# Side-chain swaps in an antibody Fv against a YetF domain-containing protein

The starting design is an antibody Fv with a heavy chain (HC) and a light chain (LC), and modelling gives it no reliable position on its target, a YetF domain-containing protein from Bacillota. All structures and binding effects described here are computed predictions, not measurements.

Target sequence: MNIPTSTFTYLPSEIISDGKIVKKNLIELNLTEKWVHDELKKHGIQTMQEVFYAEIQKDGSLFINK

Starting design: VH: EVQLVESGGGLIQPGGSLRLSCAASGLDDDDLYLHWVRQAPGKGLEWVSVLRVDGTKYYADSVKGRFTISRNNSKNTLYLQMNSLRAEDTAIYYCAREFDFKLDSWGQGTLVTVSS VL: DIQMTQSPSSVSASVGDRVTITCRASQGINTFLAWYQQKPGKAPQLLIYAADNLESGVPPRFSGSGSGTDFTLTITSLQPEDFASYYCQQDYDSDTLTFGGGTKVEIK

The predicted pose of the binder on its target:
């Protein structure tokens, strides 16, 4: 019940697409560019360009696909 | 190619005001991450301010409340409004572009001298 | 703020020498450290980003290493054009960048 329940309950919000912040979604979530950059750095991401996709999870964490 | 050109420096008395400009070319509007960094004569580099693309502004404690970063509507010119200038603000002021967490392009700087 | 302590403050060396410059952060910054070269009368130029990645066009005699709090810039065969000041800079904190105090490399 983990994946289907999570998918149906929450709308994923894309935060990064092809190494660029999705500014509209960031504003909608009341998040800052600073927060996104700091979260990437906590995950050891060295450049924006290495992030293919990132989205905010229901627990407020950032899912990152390189 | 990214090019950054600073202007507006000069000699000013303590308590005075100056506005610095940084004309940017070769930048995409989505990637306009510009910083001010200064260097006092014979001293090291000191970060001053950044304007983020989400419109948020950050300042070093040494200039907070006195300096204001902004840009024009076309986003190709960065400004630094410097008020209540002090002798310790004497420096070359550089404009620098951040790309991918690094300051990869720098202007040649503009000199501000604050002296009685 | 994250304080960056850079040493030595200056070094005199001969062409062909190996020069090592160190930078220490007041807290862990992972690999978020850059090195800049500044020649007299010129703007700084990026040499190394993310601790150990050479910026495009930087000669391979330059290298960086380290993570956490301790970082090193090495010039393996000093050339006359390497007379400059060198600065480390953390960008772990995305809204407050800080620089080391600088290292002046003098060629004899």
């Amino acid at each position: 019940m983990n994946i289907p329940t999570s998918t149906f309950t929450y709308l994923p919000s894309e935060i990064i697409s092809d190494g660029k912040i999705v500014k509209k979604n960031l504003i909608e979530l009341n998040l800052t560019e600073k927060w996104v950059h700091d979260e990437l750095k906590k995950h050891g991401i060295q450049t924006m360009q290495e992030v293919f996709y990132a989205e905010i999870q229901k627990d407020g964490s950032l899912f990152i696909n390189k | 190619e990214v090019q950054l050109v600073e202007s507006g420096g000069g000699l000013i008395q303590p308590g005075g005001s100056l506005r610095l400009s940084c004309a940017a070319s070769g930048l995409d509007d989505d990637d306009l991450y510009l910083h001010w960094v200064r260097q006092a004569p014979g001293k090291g580099l000191e970060w001053v301010s950044v304007l983020r693309v989400d419109g948020t502004k950050y300042y070093a404690d040494s200039v907070k409340g006195r300096f204001t970063i902004s840009r024009n509507n076309s986003k190709n010119t960065l400004y630094l409004q410097m008020n209540s200038l002090r002798a310790e603000d004497t420096a070359i002021y550089y404009c620098a572009r951040e790309f991918d967490f690094k300051l990869d392009s720098w202007g040649q700087g503009t000199l501000v001298t604050v002296s009685s | 703020d994250i304080q960056m302590t850079q040493s030595p403050s200056s070094v005199s060396a001969s062409v062909g020498d190996r020069v090592t410059i160190t930078c220490r952060a007041s807290q862990g910054i992972n690999t978020f450290l850059a090195w800049y070269q500044q020649k007299p009368g010129k703007a700084p130029q990026l040499l190394i980003y993310a601790a150990d990645n050479l910026e495009s066009g930087v000669p391979p005699r330059f290298s960086g290493s380290g993570s956490g709090t301790d970082f090193t810039l090495t010039i393996t065969s000093l050339q006359p054009e390497d007379f400059a000041s060198y600065y480390c800079q953390q960008d772990y904190d995305s809204d407050t960048l800080t620089f080391g105090g600088g290292t002046k490399v003098e060629i004899k």

Antibody residues are labelled HC or LC and numbered sequentially along each chain, without a standard antibody scheme.

1. The swaps are D to I at HC position 100, in CDR-H3, and T to S at LC position 31, in CDR-L1. For this mutant, predicted affinity declines. A charged side chain becomes hydrophobic and a threonine loses its methyl group, but neither design docks convincingly, so there are no contacts to explain the drop. The starting design stays.

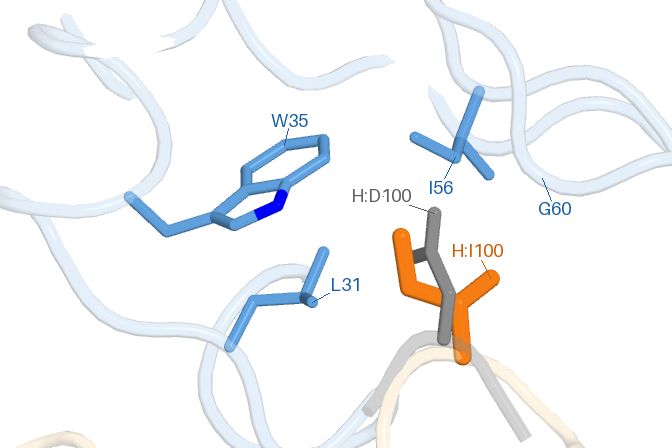
HC D to I at position 100 with target L31, W35, I56 and G60, the old binder overlaid on the new pose; in the close-ups, old side chains are gray, new ones orange and target residues blue. Here and below, any dashes link polar atoms that lie close in one sampled model; the discussion ignores those that don't recur across predictions.

2. This mutant has D to Y at HC position 100 and F to E at LC position 32, in CDR-L1. It underperforms the starting design in the prediction. An aromatic ring and a negative charge effectively trade places between the loops. The placement is still uncertain and reveals no cause, and both swaps are dropped.

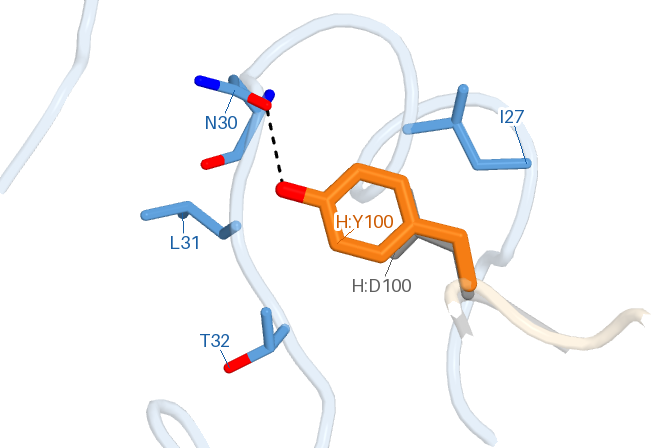
HC D to Y at position 100 with target I27, N30, L31 and T32, the old binder overlaid on the new pose.

3. CDR-H2 takes R to W at HC position 52 and T to E at HC position 56. Following these swaps, the binder is expected to bind more tightly. A defined pose now appears, with HC W52 lying against target helix residues E33, K34 and H37, and HC E56 against target T32. A broad indole ring plausibly suits this surface better than arginine, whose charge could be unwelcome near K34, although the swaps are not tested separately. This becomes the best design so far.

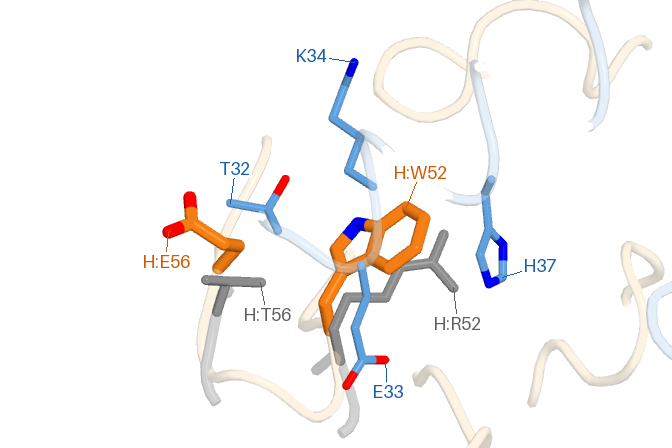
HC R to W at position 52 and T to E at position 56, with target T32, E33, K34 and H37.

4. The swaps are D to S at HC position 54, in CDR-H2, and S to G at LC position 94, in CDR-L3. With them in place, modelled binding is weaker than for the best design so far, and the pose becomes uncertain. In the parent, HC D54 hydrogen-bonds to the backbone of target E33, despite sitting near its like charge, while LC S94 hydrogen-bonds to target D38 and K41. Serine may be too short to replace the aspartate, and glycine has no side chain to offer a bond. Neither is kept.

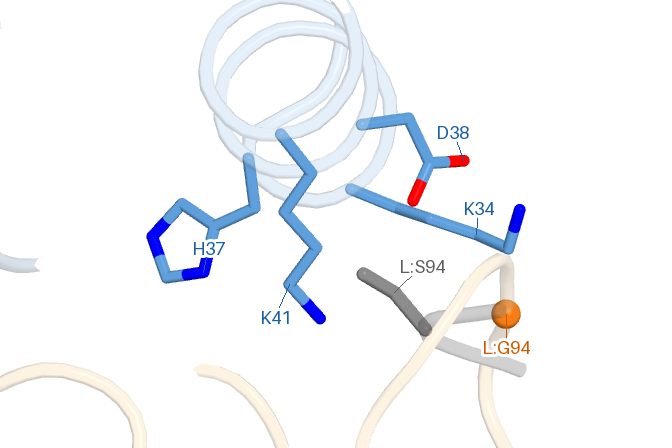
LC S to G at position 94, with target K34, H37, D38 and K41.

5. Next come Y to Q at HC position 58, in CDR-H2, and S to N at LC position 94. For this mutant, computed affinity improves. HC Q58 rests against target K34, as the tyrosine did. LC N94 bonds to target D38 and K41, as the serine did, and adds packing against K34 and K41. An amide can both donate and accept hydrogen bonds, which may suit this acid and base pair. Elsewhere, LC F32 reaches target G44 and LC D95 gains a salt bridge to K34, while LC D91 loses one to K41. Both swaps carry forward.

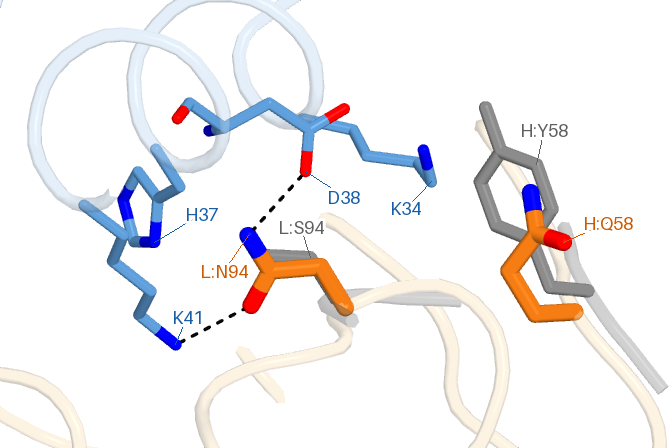
LC S to N at position 94 and HC Y to Q at position 58, with target K34, H37, D38 and K41.

6. This mutant combines D to L at HC position 100 with T to S at LC position 31. It falls far short of the best design so far in the prediction, and has no dependable pose. HC D100 in the parent lies along the target loop from T47 to Q49 and hydrogen-bonds to the backbone of M48 and Q49, which a leucine side chain cannot do. LC T31 bonds to target Q46, a role serine could in principle retain. The lost carboxylate is the likelier cause, though unproven, and both swaps are discarded.

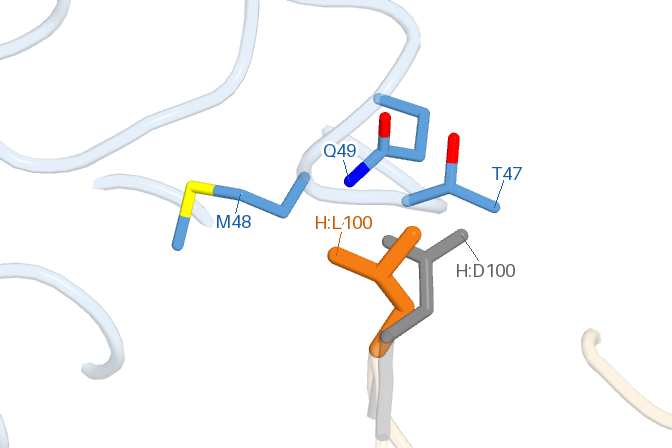
HC D to L at position 100 with target T47, M48 and Q49, the mutant overlaid on the earlier pose.

7. The swaps are D to N at HC position 54 and F to E at LC position 32. The resulting binder is expected to bind much less tightly, and it no longer docks reliably. The parent's LC F32 covers target K41, G44 and I45, where the helix gives way to a loop. Glutamate could pair with the lysine but lacks the ring's flat, nonpolar face. HC N54 would remove the like charge near target E33, yet any benefit is hidden in this pairing. The best design so far is unchanged.

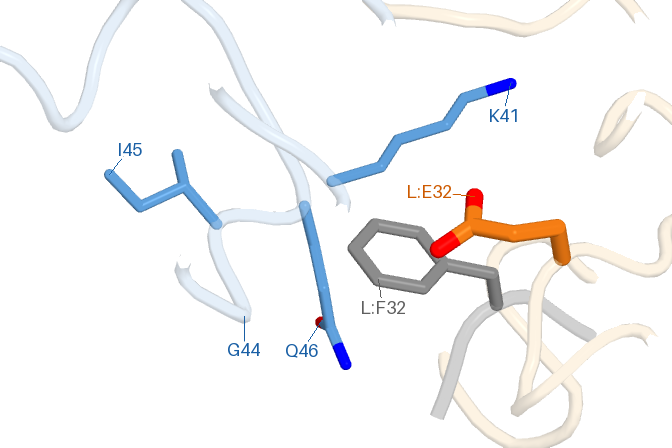
LC F to E at position 32, with target K41, G44, I45 and Q46.

8. This mutant carries D to A at HC position 30, in CDR-H1, and D to P at LC position 95, in CDR-L3. Predicted binding is far weaker than for the best design so far, with no settled pose. Each swap removes a salt bridge, from HC D30 to target K20 and from LC D95 to target K34. Losing these charge pairs probably hurts, and proline may also distort the loop. Both aspartates stay.

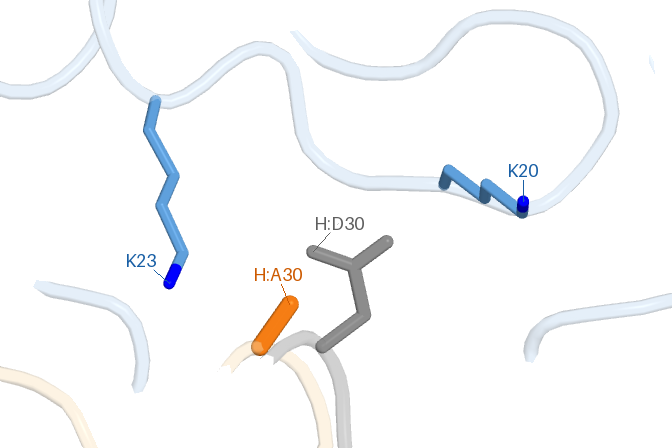
HC D to A at position 30, with target K20 and K23.

9. The swaps are Q to W at HC position 58 and F to W at HC position 101, in CDR-H3. Modelled affinity declines sharply, and the placement becomes unreliable. HC F101 in the parent nestles between target helix residues H37, L40 and K41 and loop residues Q46 and T47. This site may fit phenylalanine too closely to accept a different shape. The other tryptophan could also crowd target K34, which HC Q58 touches. The mutant is set aside.

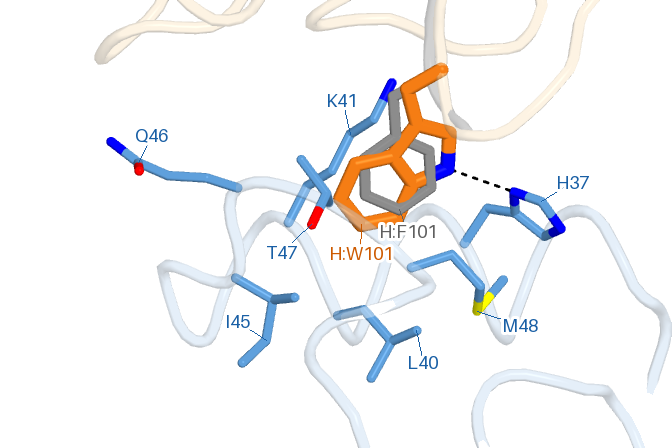
HC F to W at position 101, with target H37, L40, K41, I45, Q46, T47 and M48.

10. The HC takes E to L at position 56, E to Q at position 98 in CDR-H3, and F to Y at position 101, while the LC takes D to Y at position 95. This binder underperforms the best design so far by a wide predicted margin and lacks a credible pose. In the parent, HC E56 meets target T32 and HC E98 only grazes target H37. Likelier costs are the lost salt bridge from LC D95 to target K34 and the extra hydroxyl in the HC F101 site, but the effects cannot be separated. None is retained.

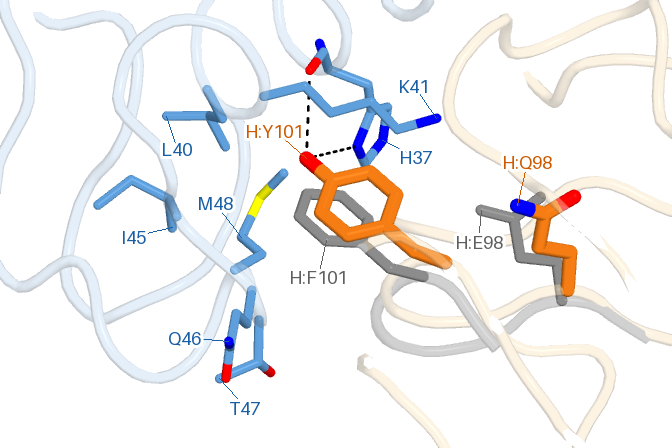
HC F to Y at position 101 and E to Q at position 98, with target H37, L40, K41, I45, Q46, T47 and M48.

11. The swaps are Y to S at HC position 33, in CDR-H1, and V to G at HC position 53, in CDR-H2. Following them, the binder is expected to bind more tightly. HC S33 gives up the tyrosine's hydrogen bond to target E33 and its packing against E33 and H37, and HC G53 only brushes E33 where valine pressed against it. Those losses do not explain a gain. However, the backbones of HC D29 and HC D54 form new hydrogen bonds to target K23 and E33 respectively, so less bulk may let the loops settle closer. This is now the best design so far.

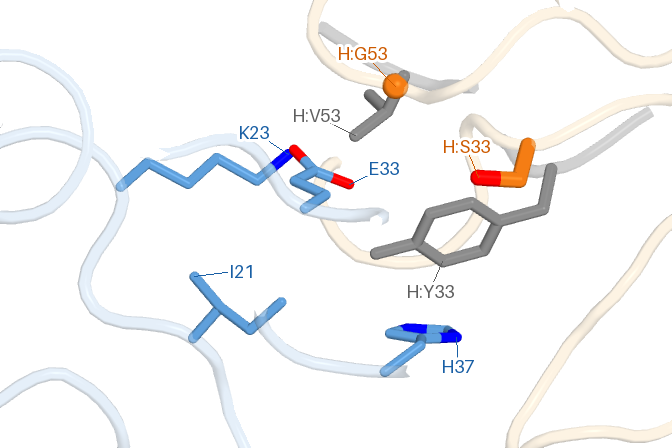
HC Y to S at position 33 and V to G at position 53, with target I21, K23, E33 and H37.

12. This mutant has HC swaps of D to R at position 54, D to S at position 100 and F to V at position 101, plus F to L at LC position 32. With these in place, computed binding is much weaker than for the best design so far, and the pose is indeterminate. The swaps replace the aspartates that bond to the target backbone at E33, M48 and Q49, and both rings flanking target K41. Arginine might seem a natural partner for E33, but it does not rescue this combination. All are dropped.

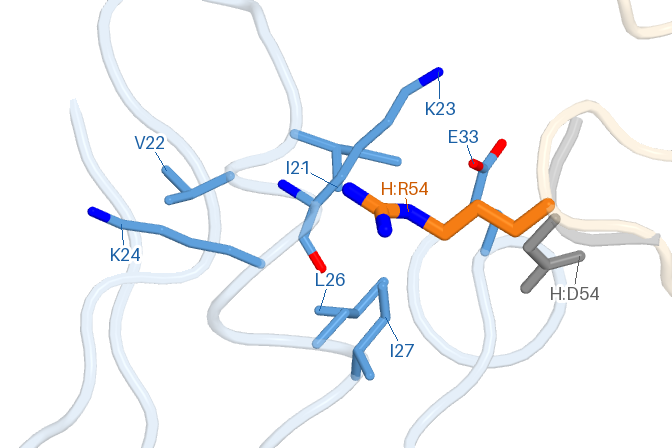
HC D to R at position 54 with target I21, V22, K23, K24, L26, I27 and E33, the mutant overlaid on the earlier pose.

13. The swaps are W to Q at HC position 52 and F to L at HC position 101. Predicted affinity falls steeply, and docking becomes uncertain. Glutamine offers less surface than tryptophan to target E33, K34 and H37, and leucine lacks the flat ring that sits between target L40 and Q46. Mutants with larger and smaller residues at HC position 101 both fare badly, which suggests a need for phenylalanine's shape, though other swaps always accompany them. The parent is retained.

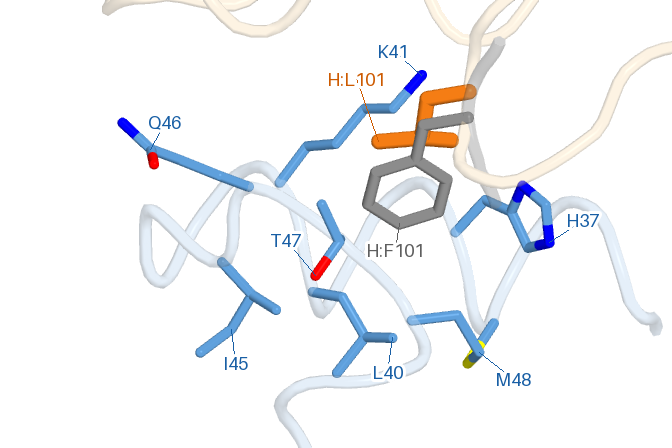
HC F to L at position 101 with target H37, L40, K41, I45, Q46, T47 and M48, the mutant overlaid on the earlier pose.

14. The HC takes L to N at position 32 and S to Y at position 33, both in CDR-H1. The LC takes N to D at position 30, in CDR-L1, and D to S at position 52, in CDR-L2. This binder outperforms the best design so far in the prediction. HC Y33 restores the hydrogen bond to target E33 and the packing against E33 and H37, now alongside HC G53, so the gain in mutant 11 may not have depended on serine. LC D30 newly skims target K41 and G44, while HC position 32 and LC position 52 make no lasting contact before or after. Elsewhere, HC D31 engages target I21 and its backbone, HC D54 reaches T32, and HC D29 loses its bond to K23. The swaps carry forward as a group, with no single one credited.

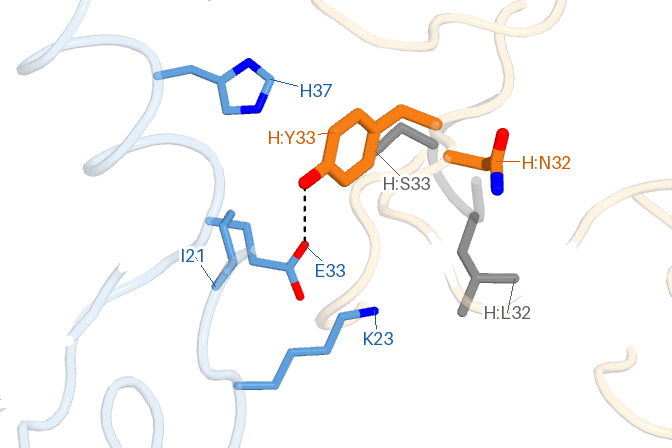
HC S to Y at position 33 and L to N at position 32, with target I21, K23, E33 and H37.

15. The swaps are W to D at HC position 52 and F to Y at LC position 32. The mutant is expected to bind far less tightly, and its position on the target is unresolved. Aspartate removes the broad contact with target E33, K34 and H37 and would put a negative charge near E33. Tyrosine keeps the ring over target K41, G44 and I45, but its hydroxyl may not fit. Either could contribute, and neither is kept.

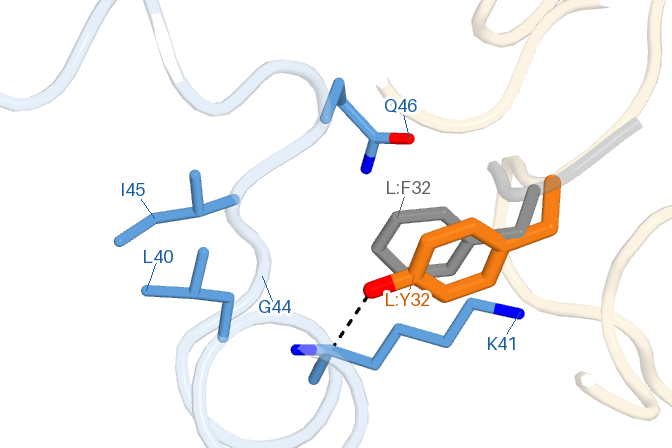
LC F to Y at position 32, with target L40, K41, G44, I45 and Q46.

The best design overall is mutant 14, which has a confidently modelled interface and is predicted to bind far better than the start. It differs from the start at HC N32, W52, G53, E56 and Q58, and at LC D30, S52 and N94.

Final design: VH: EVQLVESGGGLIQPGGSLRLSCAASGLDDDDNYLHWVRQAPGKGLEWVSVLWGDGEKQYADSVKGRFTISRNNSKNTLYLQMNSLRAEDTAIYYCAREFDFKLDSWGQGTLVTVSS VL: DIQMTQSPSSVSASVGDRVTITCRASQGIDTFLAWYQQKPGKAPQLLIYAASNLESGVPPRFSGSGSGTDFTLTITSLQPEDFASYYCQQDYDNDTLTFGGGTKVEIK

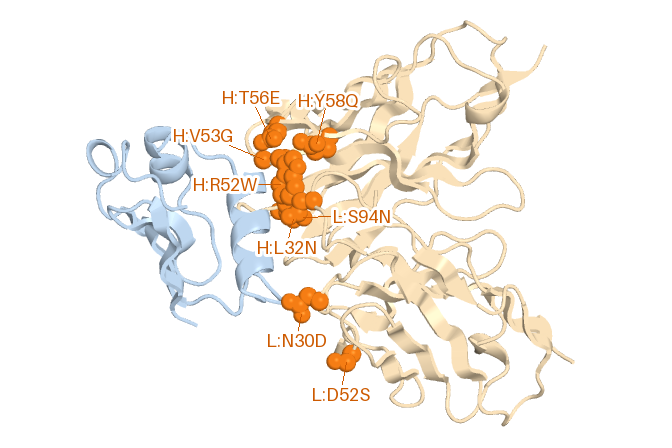
The whole final complex, with the target pale blue, the binder pale orange and side chains that differ from the start as orange spheres.

The predictions favor a binder that lays aromatic rings along the target helix from E33 to K41 and the loop after it. HC W52 and HC Y33 cover the stretch around E33 and H37, HC F101 fits between helix and loop, and LC F32 covers K41, G44 and I45. A small residue at HC position 53 appears to suit this arrangement.

Around the rings, the predictions favor acids facing the target's lysines: HC D30 at K20, HC D31 at K23, LC D95 at K34 and LC D91 at K41. HC D54 and HC D100 supply hydrogen bonds to exposed target backbone, at E33 and at M48 and Q49. Polar side chains complete the interface, with LC N94 bridging D38 and K41, LC T31 bonding to Q46 and HC E56 bonding to T32.

Because swaps are always tested in combination, the cautions are inferences. The predictions disfavor replacing HC W52 with a smaller polar residue, altering either phenylalanine even conservatively, giving up the aspartates at HC positions 30, 54 and 100 or LC position 95, and removing the hydrogen-bonding side chain at LC position 94.